Researcher: The target is a rhodanese domain-containing protein from Saprospirales: MWTKDIKNVRAGTLIDVRYREEFDQCNVPGSVNIPWDLHLYYLDELMEYPKPLVFFCEEGYRSGLVALSLQTLGFEEVYNGGCWLDVLNELEADVLTAA

The starting nanobody, numbered sequentially, is: EVQLVESGGGLVQPGGSLTLSCAASGFTSGLALMAWYRQAPGKKRELVAGISKDGEQEYMDSVKGRFTISRDNAKNSVYLQMNSLRAEDTAVYYCAAASFSYRPLAYWGQGTLVTVSS

Modeller: All structures and binding effects here are computed, not measured.

Researcher: Round 1 is A35K+Y102F, in the binder's CDR1 and CDR3. What happens?

Modeller: Predicted affinity is far lower. Originally, Ala35 grazes target Leu65, while Tyr102 lies against target Asp5, Ile6, Val54 and Tyr79. The variant has no reliable pose, and neither substitution can be blamed alone. The start remains the running best.

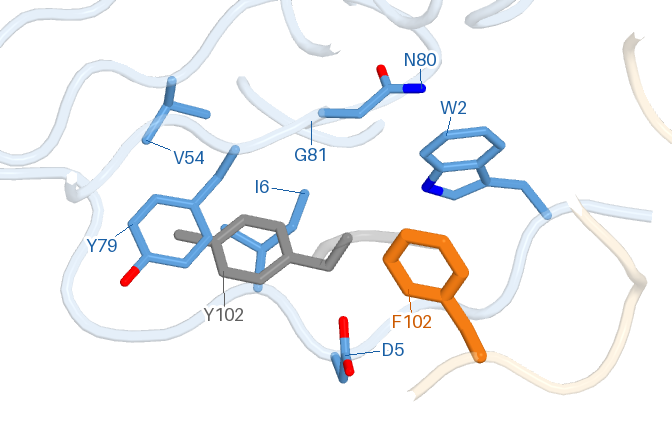
Y102F overlaid on the earlier pose near target Asp5 and Tyr79, with the old side chain gray, the new orange and target residues blue. Dashes in these pictures mark polar contacts in a single prediction; a bond that most other predictions lack is treated as absent in the text.

Researcher: Round 2 tries L33V+G50L+E58Q, across CDR1 and CDR2.

Modeller: A large predicted loss. All three original residues meet target Tyr61, Gly50 through a backbone hydrogen bond. The variant cannot be placed confidently, perhaps because the fit around that ring is disturbed.

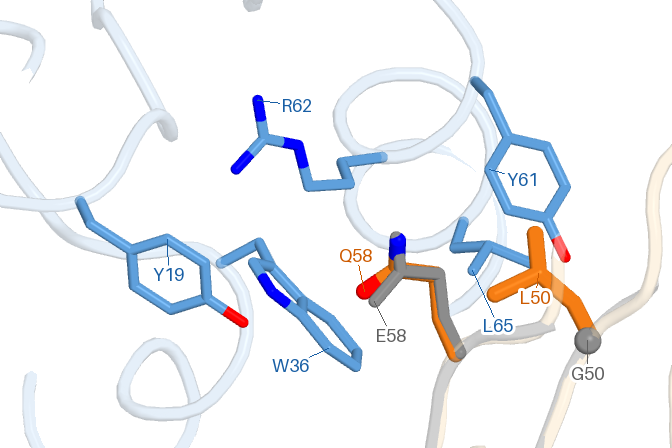
E58Q and G50L on the earlier pose, near target Trp36, Tyr61 and Leu65.

Researcher: And E56Y, in CDR2, for round 3?

Modeller: It is far inferior by the score. Glu56 sits near the like charge of target Glu59, yet neutral tyrosine leaves no dependable pose. The contacts don't explain this.

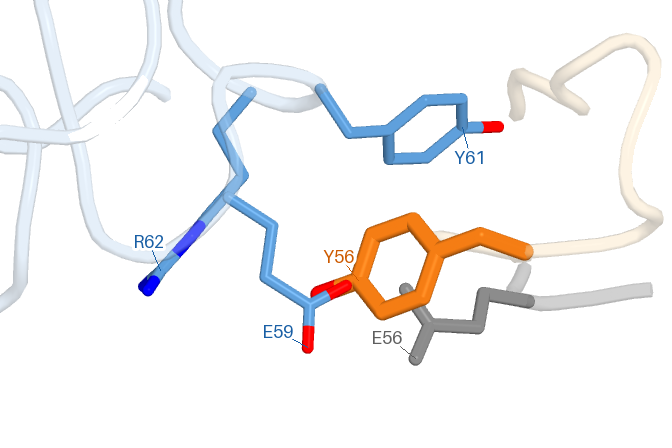
E56Y beside target Glu59, Tyr61 and Arg62.

Researcher: Round 4 makes F100L+Y102E in CDR3.

Modeller: Predicted affinity is much lower, with the placement uncertain. Phe100 originally rests against target Trp2 and Tyr61. Removing both binder rings and adding an acid near target Asp5 could each contribute.

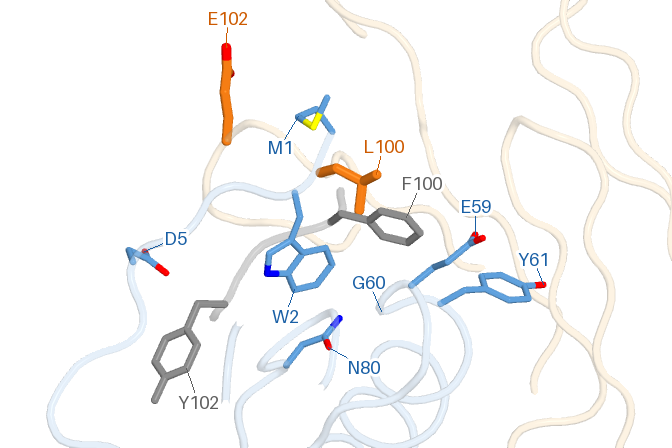
Y102E and F100L on the earlier pose, near target Trp2, Asp5 and Tyr61.

Researcher: What about round 5, P104W in CDR3?

Modeller: About level by the score, so it isn't kept. Proline touches target Ala67, with a backbone hydrogen bond to Gln71; tryptophan reaches target Gly64 and Asn80 instead. Meanwhile Phe100 loses target Tyr61, and Tyr102 loses target Tyr79 and its backbone bond to Asn80. These changes may cancel out.

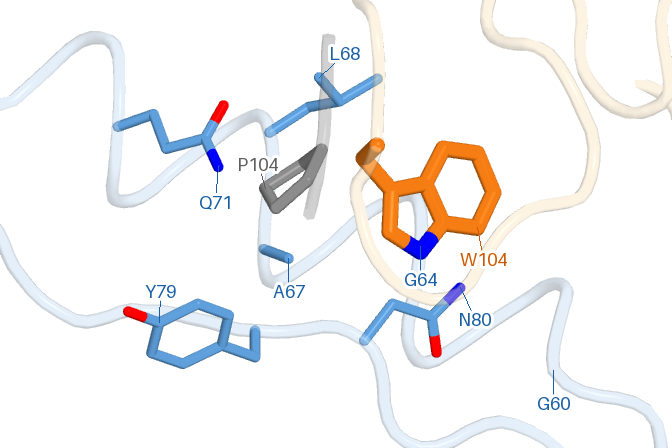
P104W among target Gly64, Ala67, Gln71 and Asn80.

Researcher: Round 6 takes L33V alone.

Modeller: The predicted loss is large, and no clear pose emerges. Leu33 spans target Tyr61, Gly64 and Leu65, a helical surface that the shorter valine may struggle to reach.

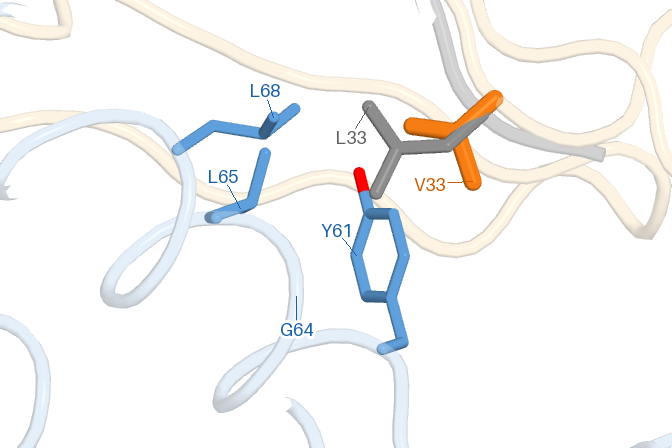
L33V on the earlier pose, facing target Tyr61, Gly64 and Leu65.

Researcher: Round 7 combines L33P+F100Q.

Modeller: Far inferior by the score, without a trustworthy pose. Proline may distort CDR1, and polar glutamine may poorly replace a ring against target Trp2 and Tyr61.

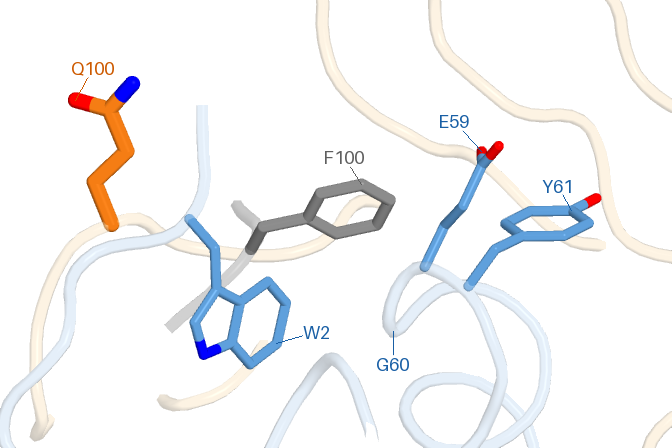
F100Q on the earlier pose, near target Trp2 and Tyr61.

Researcher: How does E56I fare in round 8?

Modeller: Predicted affinity is essentially unchanged, and the start stays the running best. Isoleucine removes the like-charge pairing but only brushes target Glu59 and Tyr61. Binder Leu33 also loses target Gly64, and binder Glu58 loses target Leu65, possibly offsetting any relief.

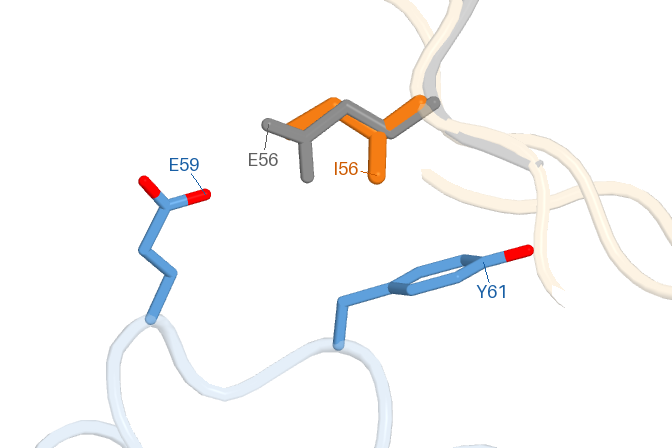
E56I beside target Glu59 and Tyr61.

Researcher: Round 9 is A35N, in CDR1.

Modeller: A large predicted loss, with no settled pose. Alanine makes only slight contact with target Leu65. Taken with the earlier lysine variant, this suggests little tolerance for larger, polar side chains here.

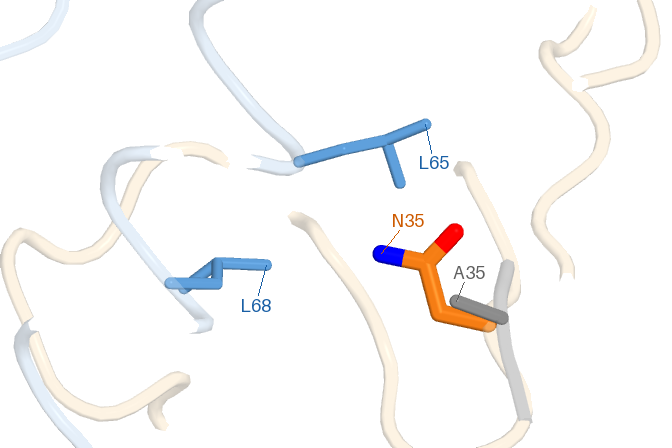
A35N on the earlier pose, near target Leu65 and Leu68.

Researcher: Round 10 brings G50E+Y102V.

Modeller: Predicted affinity is far lower, and the arrangement is unresolved. Glutamate adds bulk and charge near target Tyr61, while valine offers target Ile6 and Tyr79 less surface than a ring. Either could hurt.

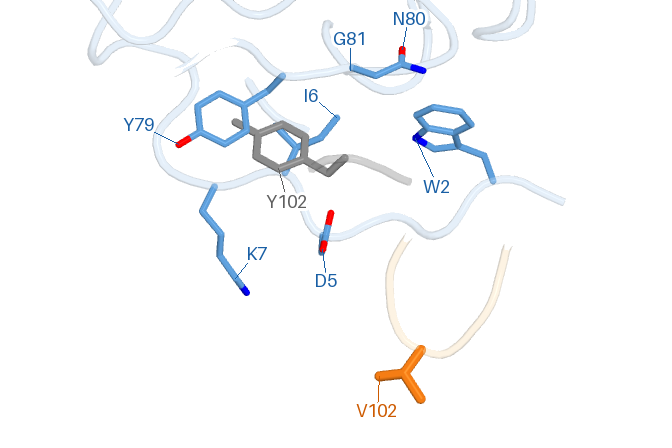
Y102V on the earlier pose, near target Ile6, Tyr79 and Asn80.

Researcher: And round 11, E56D+F100L?

Modeller: Much inferior by the score, with no reliable placement. Aspartate retains the negative charge near target Glu59, and leucine removes the ring beside target Trp2 and Tyr61. Their effects can't be separated.

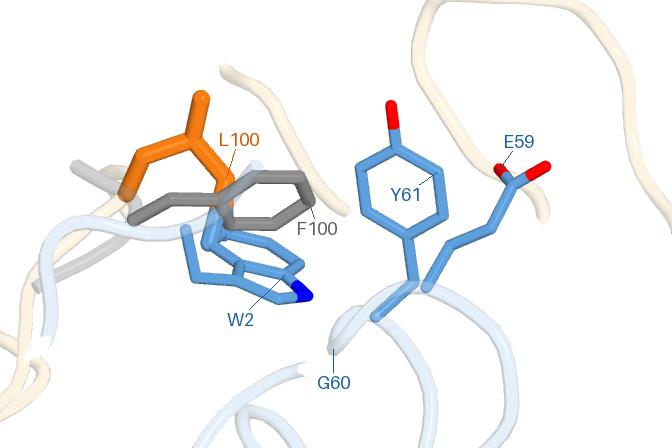
F100L beside target Trp2, Gly60 and Tyr61.

Researcher: Round 12 puts S52V into CDR2.

Modeller: That gives a large predicted loss. Ser52 sits against target Tyr61, where branched valine may be too bulky, though there is no confident structure to confirm it.

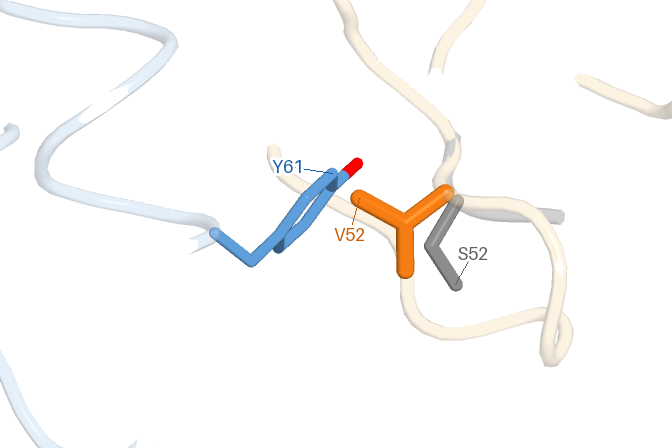
S52V on the earlier pose, beside target Tyr61.

Researcher: What does L33F do in round 13?

Modeller: Predicted affinity is much lower, and the pose is indeterminate. Both smaller valine and larger phenylalanine fare badly, suggesting that the space against target Gly64 and Leu65 suits leucine's size.

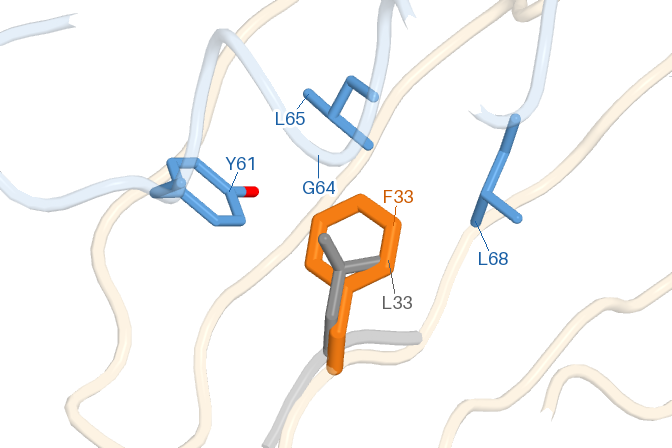
L33F on the earlier pose, facing target Gly64, Leu65 and Leu68.

Researcher: Round 14 is G50D.

Modeller: Far inferior by the score, with no convincing pose. Gly50 brings its backbone within hydrogen-bonding distance of target Tyr61, probably leaving little room for a charged side chain. The running best is still the start.

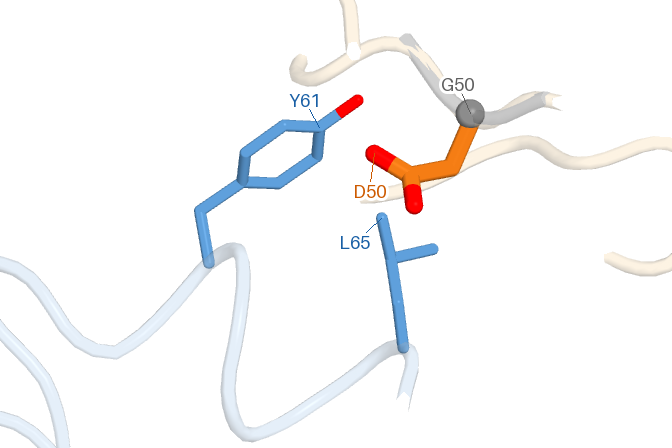
G50D on the earlier pose, near target Tyr61 and Leu65.

Researcher: Round 15 tries E58L in CDR2.

Modeller: A predicted gain, making this the running best. Leucine keeps glutamate's contacts with target Trp36, Arg62 and Leu65, though not Tyr61. Binder Met60 also gains target Leu40, and Pro104 gains target Asn80. Despite the nearby arginine, this largely hydrophobic patch seems to prefer an aliphatic group to a carboxylate, which is costly to shield from water.

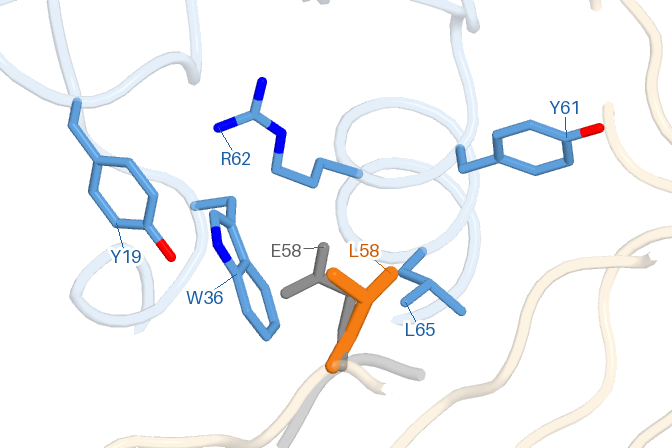
E58L among target Trp36, Arg62 and Leu65.

Researcher: Round 16 adds L58F+S101K, in CDR2 and CDR3.

Modeller: Predicted affinity is far lower, so neither is kept. Phe58 holds target Leu65 but loses Trp36 and Arg62. Lys101 makes no lasting contact, whereas serine has a backbone hydrogen bond to target Asn80. The binder shifts: its Leu47 gains target Trp36, but Met60 loses target His39 and Leu40, and Tyr102 loses target Tyr79. Either substitution might drive that movement.

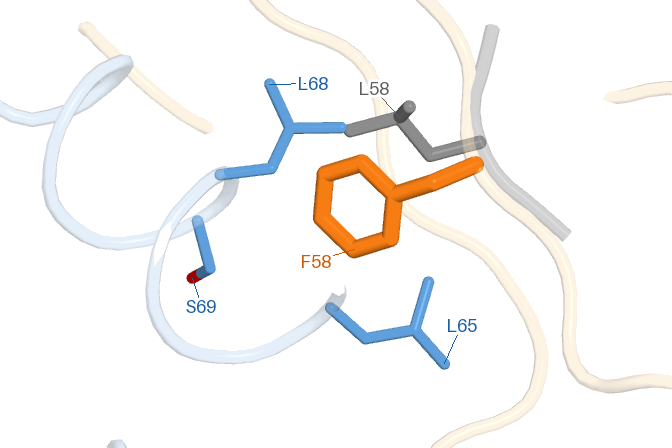
L58F near target Leu65, Leu68 and Ser69, with the old binder overlaid on the new pose.

Researcher: What about G50P+F100N+S101R in round 17?

Modeller: A large predicted loss, leaving the E58L design the running best. There, Gly50 skims target Leu65, Phe100 meets target Trp2, Gly60 and Tyr61, and Ser101 bonds to target Asn80. The variant has no credible pose; backbone strain or the missing ring might contribute.

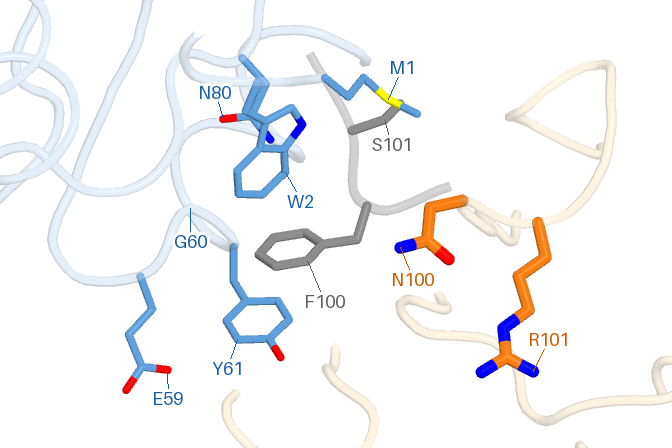
F100N and S101R on the earlier pose, near target Trp2, Tyr61 and Asn80.

Researcher: Round 18 combines L33I+Y102F+P104V.

Modeller: It is superior by the score, and all three carry forward. Ile33, the same size as leucine, keeps target Tyr61 and Gly64 and adds Leu65. Phe102 gives up tyrosine's hydrogen bond to the target Asp5 backbone, but retains the backbone bond to target Asn80 and extends its packing to Trp2, Asn80 and Gly81. Val104 trades target Ala67 and Asn80 for Leu68 and a backbone bond to Gln71. Framework Tyr37 gains target Thr72. A closer nonpolar fit is plausible, but no single substitution earns the credit.

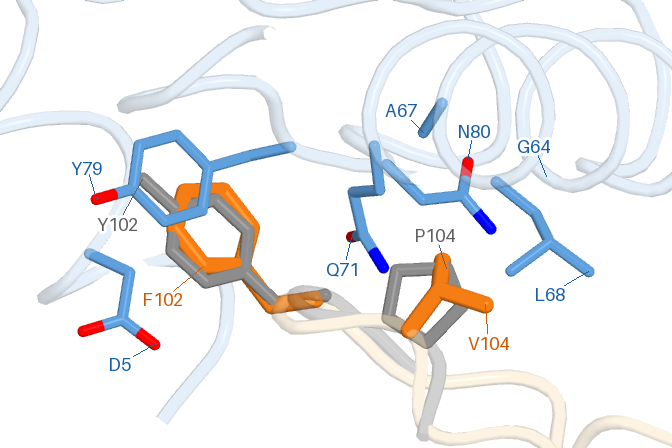
Y102F and P104V near target Asp5, Leu68, Gln71 and Asn80.

Researcher: Round 19 is D54I+R103K, in CDR2 and CDR3.

Modeller: Predicted affinity is higher, and both are kept. Asp54 sits near the like charge of target Glu59, whereas isoleucine leans on target Tyr61. Lys103 preserves arginine's contact with target Tyr79. Binder Lys53 gains target Tyr61 and Glu56 gains target Trp36 and Arg62, while Tyr37 loses target Leu68 and Ser69. Exchanging repulsion for packing may help, although D54I is never tested alone.

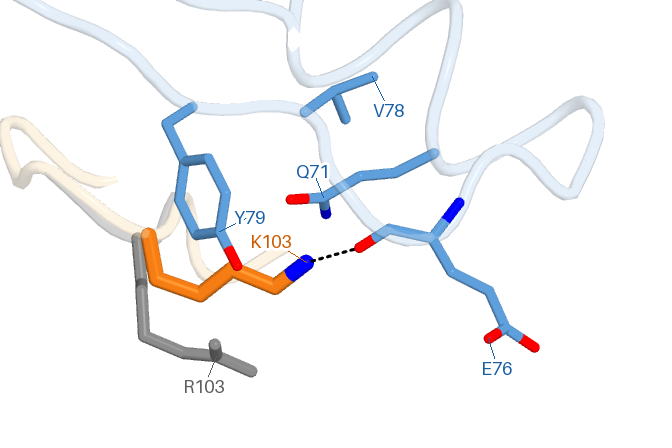
R103K near target Gln71, Glu76 and Tyr79.

Researcher: Which design is best overall?

Modeller: The one carrying L33I+D54I+E58L+Y102F+R103K+P104V, with far higher predicted affinity than the start: EVQLVESGGGLVQPGGSLTLSCAASGFTSGLAIMAWYRQAPGKKRELVAGISKIGEQLYMDSVKGRFTISRDNAKNSVYLQMNSLRAEDTAVYYCAAASFSFKVLAYWGQGTLVTVSS

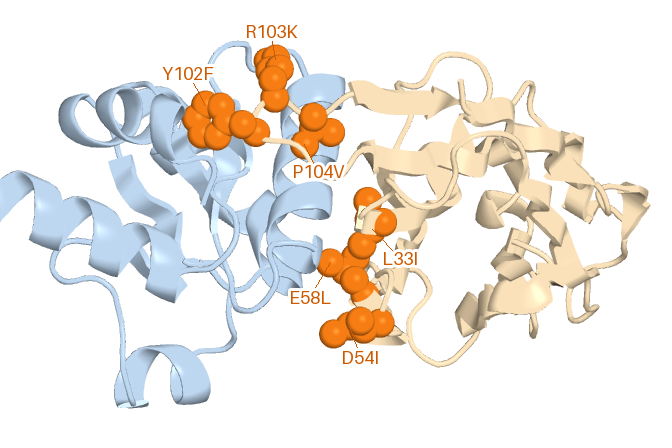
The final complex, with the target pale blue, the binder pale orange and side chains that differ from the start as orange spheres.

Researcher: What does this target want from a binder?

Modeller: The predictions favor surrounding target Tyr61, here with binder Ala32, Ser52, Lys53, Ile54 and Phe100. They favor leucine-sized aliphatic side chains at binder positions 33 and 58, against target Leu65 and Trp36 respectively. Binder Glu56 can stay acidic, since it ends up in a salt bridge with target Arg62.

In CDR3, they favor rings at 100 and 102 around target Trp2, a backbone bond from 102 to target Asn80, and a compact nonpolar residue at 104 near target Ala67 and Leu68, though that evidence comes mostly from combined substitutions.

On the binder, they argue against shrinking or enlarging residue 33, putting larger polar groups at 35 or 50, valine at 52, tyrosine at 56, and removing the rings at 100 and 102.